Target, an HTH arsR-type domain-containing protein: MQYINKGKTEENGSSCAVCFDERNLKKVKENMIEEKKIKLLSETFKALSDPTRLNIIYALSQSPLCVYDIARALDMSQSAISHQLRILRNLRLIKYKKEGRMMIYSLDDDHVLQLFNQGLDHVKHQ

Starting design, a 64-residue minibinder: MSKRALMKKLENLQQGAQNLSEEGKPEAKDVFIDFLEVAKKFKPSELSDFTKKFIKDMKAKYLQ

The predicted pose of the binder on its target:
Amino acid sequence: MQYINKGKTEENGSSCAVCFDERNLKKVKENMIEEKKIKLLSETFKALSDPTRLNIIYALSQSPLCVYDIARALDMSQSAISHQLRILRNLRLIKYKKEGRMMIYSLDDDHVLQLFNQGLDHVKHQ
Amino acid sequence: MSKRALMKKLENLQQGAQNLSEEGKPEAKDVFIDFLEVAKKFKPSELSDFTKKFIKDMKAKYLQ
């Protein structure tokens, strides 16, 4: 036999109805991102946290480019650009297509462009 | 052909051969051979250490 009244619940120091709604917590738990996907998403954002890689993505958002033109656009060495392109390609942020003997780089898909543009829009309002 | 145009061709062929080789594509050897023909037009002092190492590694893989 328990005597639980409203006064004891009020002593918890919380009046947040959302905090006491078990349905909200259950919904949140049921819709969490699986571990493999959240880790991949984390690695993607880590790659994007580098200014050089952001500049490459922005250059490619404007036009497909070969490695020589990317290096010239960023005023960087071939070695440095080749290294950055490998990182971006391995994370599927960029791709290349053969046009004759030349490799032409572009963003991997529209989602990469959208992600970049949303980040850029966010910082413009600072 | 200007030296800038030759350098652009050289760097693009190098990157192409490197990418194809990493992906295991048989075309890598053909692109490397094309790269070597362009590279012959440069003095050794005009080639970066990055490019020199690339030549050494790719010769070992595809030509010896």
């Amino acid at each position: 036999m328990q005597y639980i009244n409203k006064g004891k619940t009020e002593e918890n120091g919380s009046s947040c109805a959302v905090c006491f709604d078990e349905r909200n917590l259950k919904k949140v738990k049921e819709n969490m991102i699986e571990e493999k996907k959240i880790k991949l998403l984390s690695e993607t954002f880590k790659a994007l946290s580098d200014p050089t890689r952001l500049n490459i993505i922005y250059a490619l958002s404007q036009s497909p480019l070969c490695v020589y033109d990317i290096a010239r656009a960023l005023d960087m060495s071939q070695s440095a650009i080749s290294h950055q392109l490998r990182i971006l390609r391995n994370l599927r942020l960029i791709k290349y297509k053969k046009e004759g003997r030349m490799m032409i780089y572009s963003l991997d898909d529209d989602h990469v462009l959208q992600l970049f543009n949303q980040g850029l829009d966010h910082v413009k309002h600072q | 052909m200007s030296k800038r145009a030759l350098m652009k061709k050289l760097e693009n062929l190098q990157q192409g051969a490197q990418n194809l080789s990493e992906e295991g594509k048989p075309e890598a050897k053909d692109v490397f051979i094309d790269f070597l023909e362009v590279a012959k037009k440069f003095k050794p002092s005009e080639l970066s250490d990055f490019t020199k190492k690339f030549i050494k590694d790719m010769k070992a893989k595809y030509l010896q």

The site on the target comprised helical residues V67, Y68, D69, R72, Q78, S79, S82, R86 and R89, strand residues Y96, K98, M102, M103 and Y105, and loop residues C66 and R101. The binder laid helix 1 across this surface, with further contacts from helices 2 and 3. All structures and binding outcomes here were computed rather than measured. Each mutant was built on and compared with the parent sequence, meaning the best design at that point.

## Mutant 1: Q15F

Q15, in binder helix 1, lay against target V67 and Y105 and hydrogen-bonded to S82. Q15F was predicted to be highly detrimental to binding relative to the parent sequence. The mutant could not be placed reliably on the target, leaving its contacts unknown. Phenylalanine probably brought too much bulk to a position flanked by hydroxyl groups, with no polar atom to pair with them.

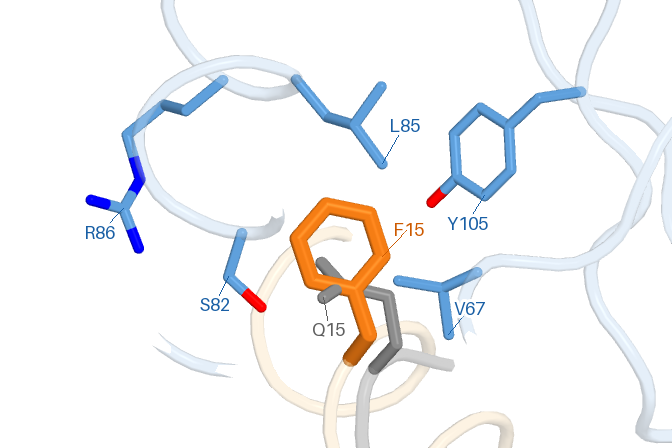
Q15F beside target V67, S82, L85, R86 and Y105, with the old side chain in gray, the new one in orange and target residues in blue. The close-ups each come from a single predicted structure, whose polar contacts are dashed; only those that persist from model to model count as bonds in the text.

## Mutant 2: E23Y

E23, farther along binder helix 1, rested on target Y96 and formed a hydrogen bond with it. The predicted effect of E23Y was to reduce binding greatly. No dependable bound structure emerged. Tyrosine can also form hydrogen bonds, but its rigid ring may have held the hydroxyl too far out to replace the carboxylate.

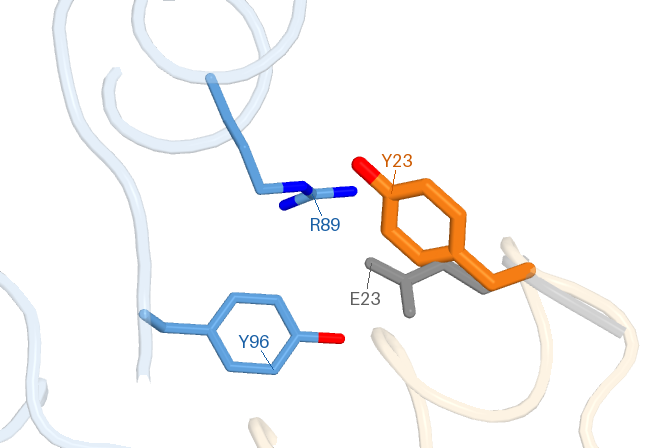
E23Y laid onto the parent's pose, with target R89 and Y96.

## Mutant 3: E11D

E11D shortened a side chain in binder helix 1 that contacted target Y68 and Q78. The mutant was predicted to bind less favorably than the parent sequence, and its position on the target was uncertain. Aspartate keeps the charge of glutamate but has one methylene group fewer, which suggested that reach mattered here.

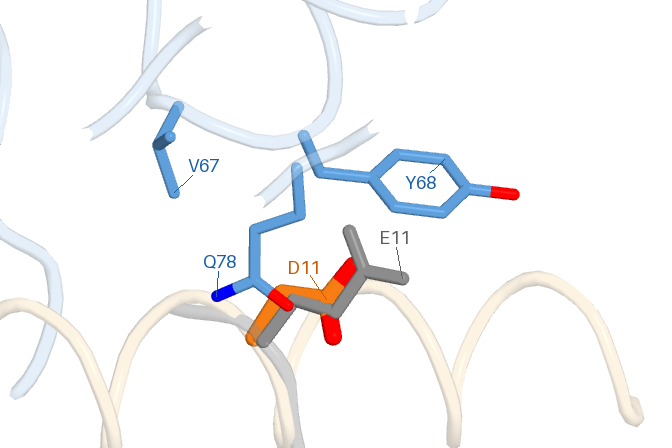
E11D with target V67, Y68 and Q78.

## Mutant 4: Q18R

Q18, in binder helix 1, only grazed target S82 and R86. Q18R was predicted to be strongly affinity-reducing, and no trustworthy arrangement of the complex was obtained. With so little contact to lose, the likelier cause was what arginine added: a long, positively charged side chain near the like charge of target R86.

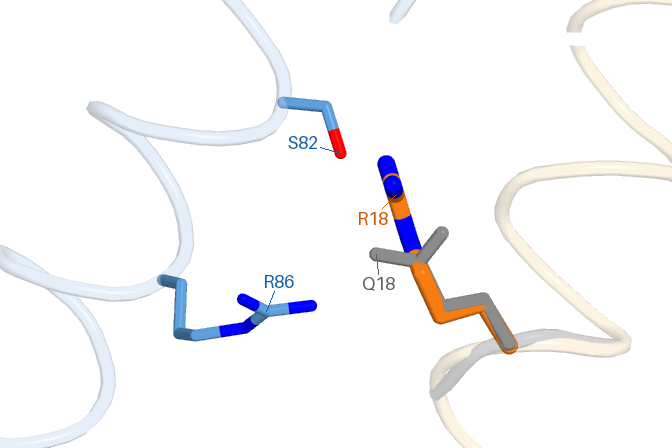
Q18R laid onto the parent's pose, with target S82 and R86.

## Mutant 5: M7I/N12P

Both edits lay in binder helix 1. M7 leaned on target Y68, while N12 touched target C66 and hydrogen-bonded to the backbone of V67 and Y68. M7I/N12P was expected to harm binding severely, and the binder found no well-defined placement. Proline was the natural suspect, since it disrupts helices and cannot make the hydrogen bonds of asparagine, but its effect could not be separated from that of M7I.

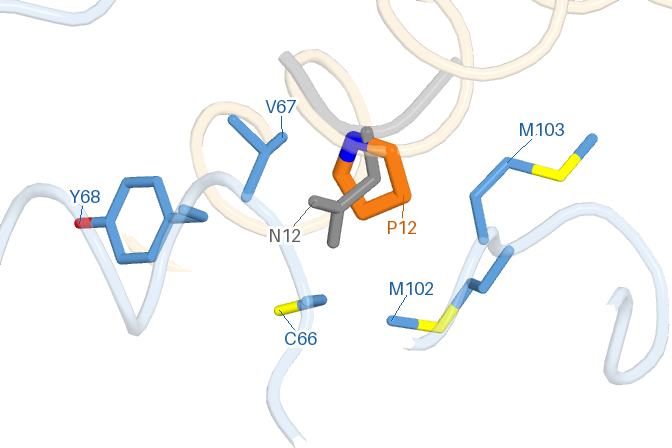
N12P laid onto the parent's pose, with target C66, V67, Y68, M102 and M103.

## Mutant 6: K8Y/D30H

K8, in binder helix 1, lay along target Y68 and formed a salt bridge with D69. D30, in binder helix 2, had no consistent target contact. K8Y/D30H sharply reduced computed binding, with no reliable picture of the new contacts. Lysine offers both a hydrocarbon stem for an aromatic ring and a charged tip for an acid. Losing that pairing may have hurt, although D30H could also have contributed.

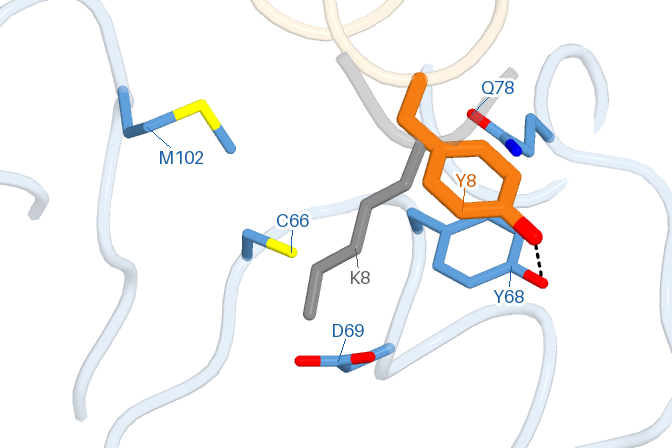
K8Y with target C66, Y68, D69, Q78 and M102.

## Mutant 7: E27Q/V31A

E27Q/V31A removed a charge and trimmed a hydrophobic side chain in binder helix 2, at positions that made no lasting target contact in the parent sequence. The mutant was predicted to bind far less favorably and had no clear binding mode. The parent's contacts did not explain this loss.

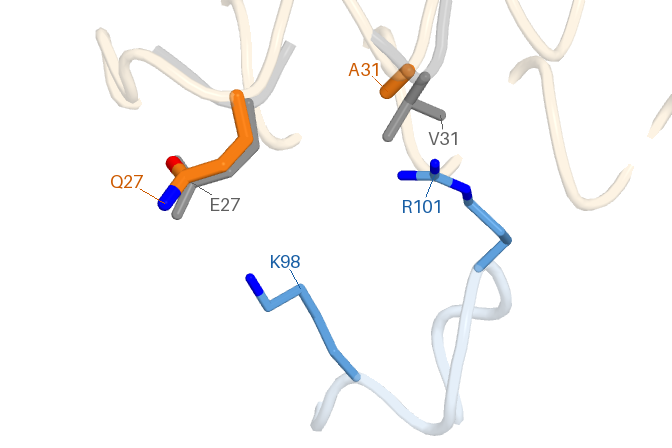
E27Q/V31A laid onto the parent's pose, with target K98 and R101.

## Mutant 8: T51I

T51, in binder helix 3, made only glancing contact with target Q78. The prediction for T51I was a large loss of affinity, and the bound geometry remained unresolved. Isoleucine keeps the branching of threonine but is larger and lacks the hydroxyl. So faint an original contact could not show why that mattered.

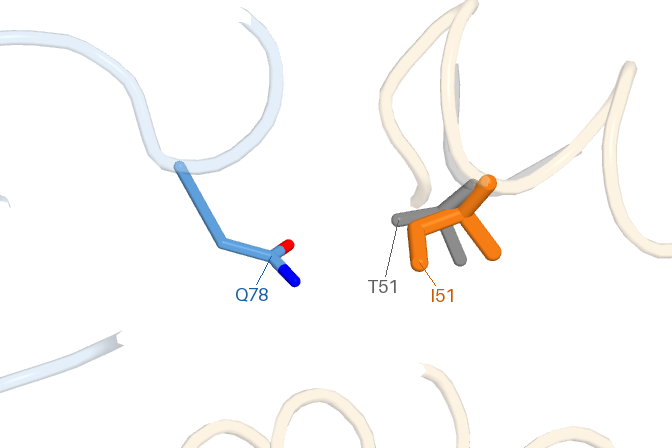
T51I with target Q78.

## Mutant 9: G16L

G16, in binder helix 1, just brushed target M103. G16L was predicted to be detrimental to binding relative to the parent sequence. The leucine could not be located with confidence. Although leucine and methionine often pack well together, glycine lets a helix approach its partner closely, and there may have been too little room for a large side chain.

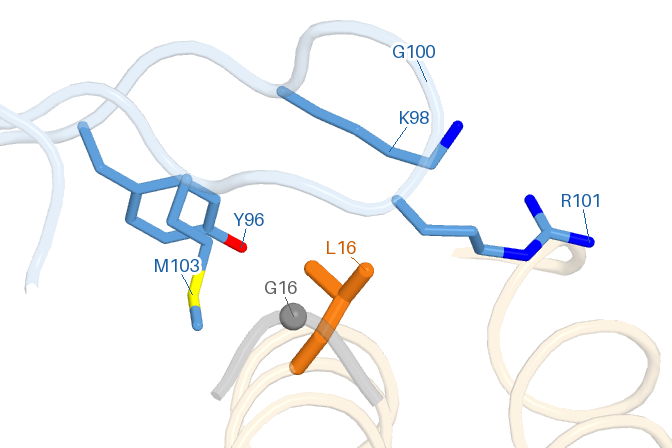
G16L with target Y96, K98, G100, R101 and M103.

## Mutant 10: F50V

The ring of F50, in binder helix 3, covered target Q78, S79 and S82. F50V greatly weakened predicted binding and left the binder's placement in doubt. A flat aromatic ring can pack broadly against a helix even where its residues are polar, and valine was probably too small to span the same patch.

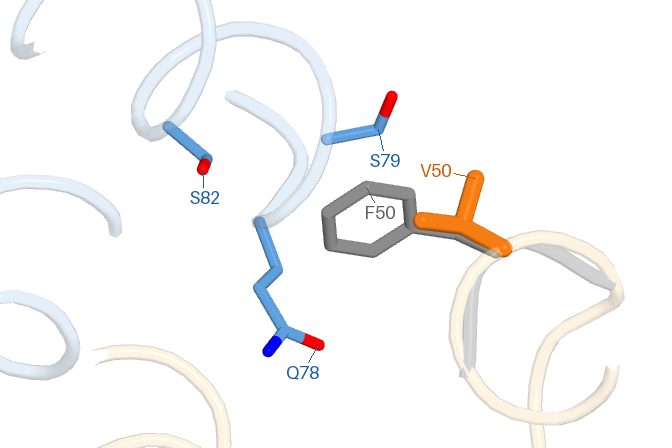
F50V laid onto the parent's pose, with target Q78, S79 and S82.

## Mutant 11: E11Q/P26E

E11Q/P26E neutralized the binder glutamate lying against target Y68 and Q78 and replaced a helix 2 proline that had no persistent target contact. The modelled complex was much less favorable than that of the parent sequence, and its contacts could not be assigned. Glutamine preserves the length of glutamate, so charge may have mattered at position 11, but P26E made that inference uncertain.

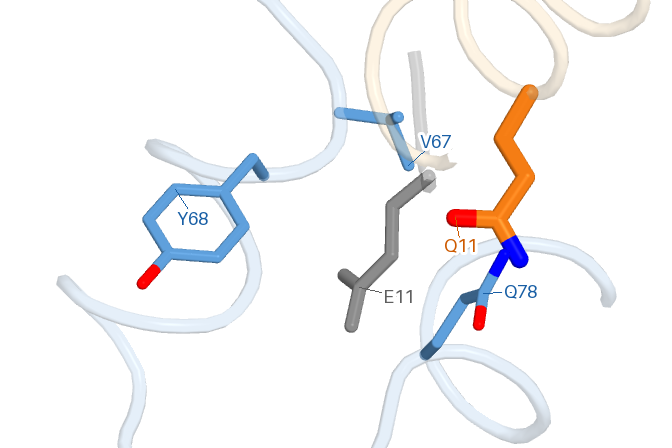
E11Q laid onto the parent's pose, with target V67, Y68 and Q78.

## Mutant 12: E11L

E11L put a hydrophobic side chain at the same binder position, facing target Y68 and Q78. It was computed to be strongly affinity-reducing, with no credible bound structure. Leucine fared worse than aspartate had, which suggested that this position needed an acid, preferably one as long as glutamate.

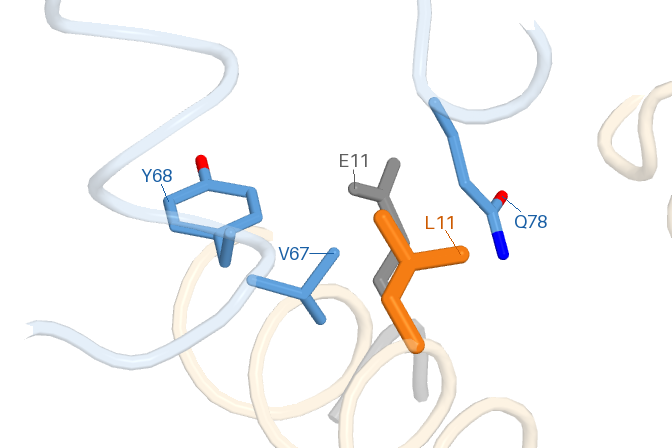
E11L with target V67, Y68 and Q78.

## Mutant 13: R4E/Q15D

R4E/Q15D introduced two acids into binder helix 1. R4 had scarcely reached target Y68, whereas Q15 contacted target V67 and Y105 and hydrogen-bonded to S82. The pair was predicted to be highly beneficial for binding, and both edits entered the parent sequence.

E4 remained at the fringe of target Y68. D15 kept the packing against V67 and Y105 but hydrogen-bonded to Y105 instead of S82, and binder V31 gained contact with target R101. A short carboxylate may have suited the tyrosine hydroxyl, and the more negative binder may have complemented this arginine-rich site. Neither edit was made alone, so the gain belonged to the pair.

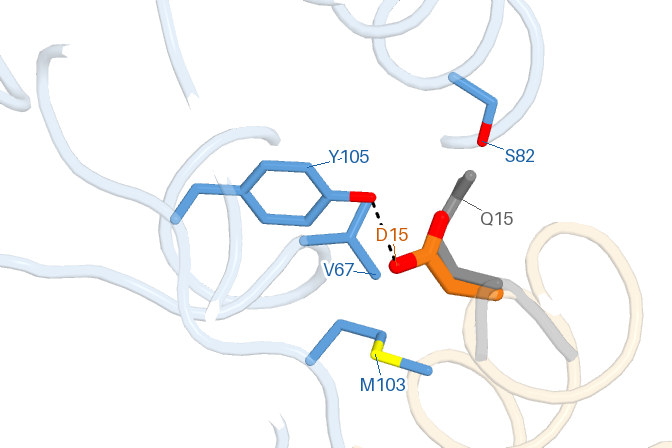
Q15D with target V67, S82, M103 and Y105.

## Mutant 14: E11D/F50S

In the new parent sequence, binder E11 formed a salt bridge with target R72 besides touching Y68 and Q78, and binder F50 still covered Q78, S79 and S82. The expected effect of E11D/F50S was to reduce binding.

D11 kept the packing but lost the salt bridge, and S50 offered a hydrogen bond to target S79 in place of the ring's broad contact. Binder E4 now paired with target R72, and binder D15 hydrogen-bonded to S82. However, binder M7 left target Y68, and binder Q14 lost its hydrogen bond to Q78. The new polar contacts apparently did not repay these losses, in keeping with the earlier results of shortening either side chain.

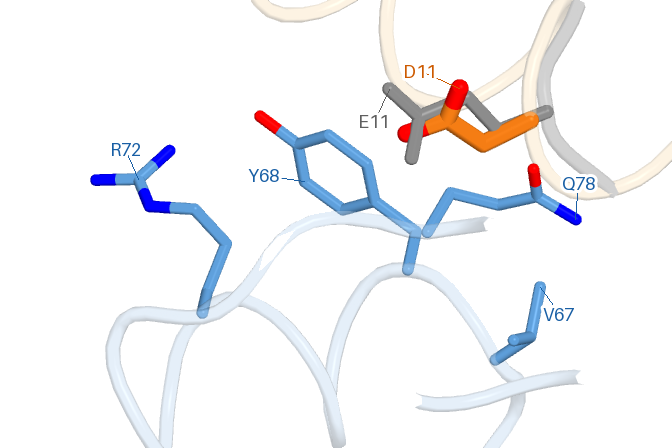
E11D with target V67, Y68, R72 and Q78.

## Mutant 15: D15V

D15V replaced the binder aspartate that sat against target V67 and Y105 and hydrogen-bonded to the latter. The mutant was computed to bind far less favorably than the parent sequence and could not be positioned reliably. Both a large and a small hydrophobic residue had now fared badly here, whereas glutamine and aspartate each reached a target hydroxyl. Position 15 therefore seemed to need a hydrogen-bonding side chain.

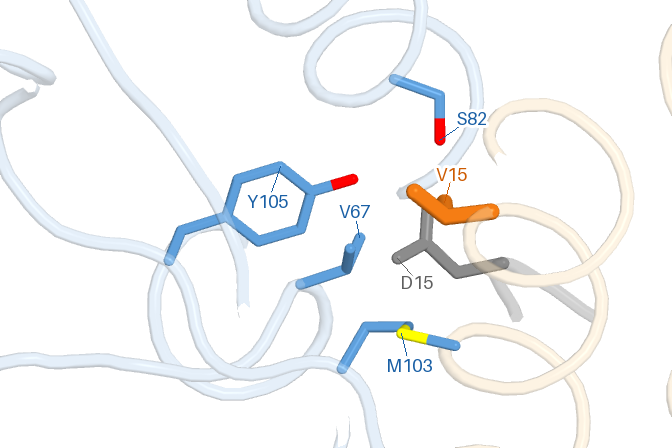
D15V with target V67, S82, M103 and Y105.

## Mutant 16: N19V

N19, in binder helix 1, hydrogen-bonded to target R89 and Y105 and rested against Y96. N19V was predicted to be affinity-enhancing and was carried into the parent sequence.

V19 gave up those hydrogen bonds and nestled against target R89, Y96 and M103, while binder E23 regained the packing on Y96 seen in the starting design. An arginine stem, an aromatic ring and a methionine can together form a largely nonpolar surface. Covering it with valine was probably worth more than the hydrogen bonds of asparagine, which must shed water to form them.

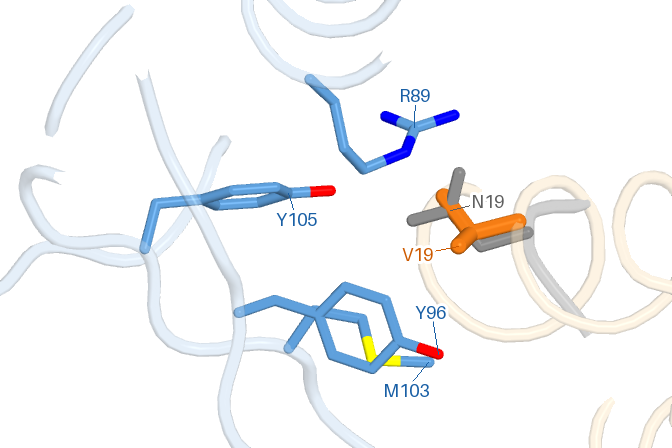
N19V with target R89, Y96, M103 and Y105.

## Mutant 17: N12L

Binder N12 now touched target C66 and M102 and still hydrogen-bonded to the backbone of V67 and Y68. N12L was expected to be detrimental to binding relative to the parent sequence.

L12 kept the contacts with C66 and M102 but lost the hydrogen bonds. Binder E11 gained a backbone hydrogen bond with target Q78, and binder L13 reached M102, but binder M7 parted from Y68 and binder Q14 no longer bonded to Q78. Leucine roughly matches the shape of asparagine, so the result suggested that the amide held helix 1 in register, a role proline could not have filled either.

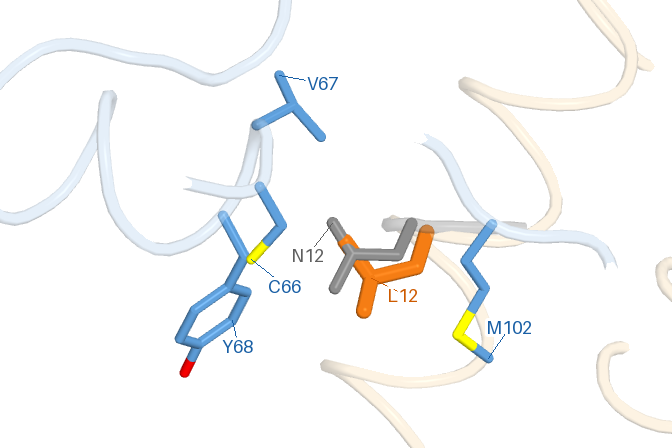
N12L with target C66, V67, Y68 and M102.

## The final design and its interface

The best design was mutant 16, which carried R4E/Q15D/N19V and was predicted to bind far better than the starting design.

Final sequence: MSKEALMKKLENLQDGAQVLSEEGKPEAKDVFIDFLEVAKKFKPSELSDFTKKFIKDMKAKYLQ

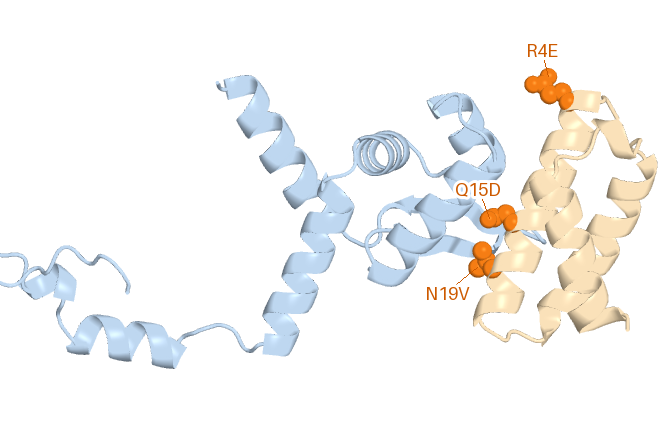
The whole final complex, with the target in pale blue, the binder in pale orange and the side chains changed by R4E/Q15D/N19V as orange spheres.

The predictions favored an interface carried by binder helix 1, with polar side chains matched to specific partners. Asparagine at 12 bonded to the target backbone, and aspartate at 15, introduced together with glutamate at 4, bonded to target Y105. Glutamates at 11, 22 and 23 met target R72, the R86 and R89 pair, and Y96, respectively, while lysine at 8 paired with target D69. From helix 2, binder E27 and D34 formed salt bridges with target K98 and R101 in the final model.

Nonpolar side chains were favored at particular places: a compact valine at binder position 19, against target R89, Y96 and M103, and a broad phenylalanine at 50, over target Q78, S79 and S82. Binder M7, L13, L20 and V31 added packing, though none was varied alone.

The predictions argued against hydrophobic replacements at binder positions 11, 12 and 15, shorter side chains at 11 and 50, added bulk at 16 and 51, arginine at 18 and tyrosine at 23. Overall, they favored a binder that offered acids to the target's basic residues, kept its hydrogen bonds at 12 and 15, and put hydrocarbon where there was a surface to receive it.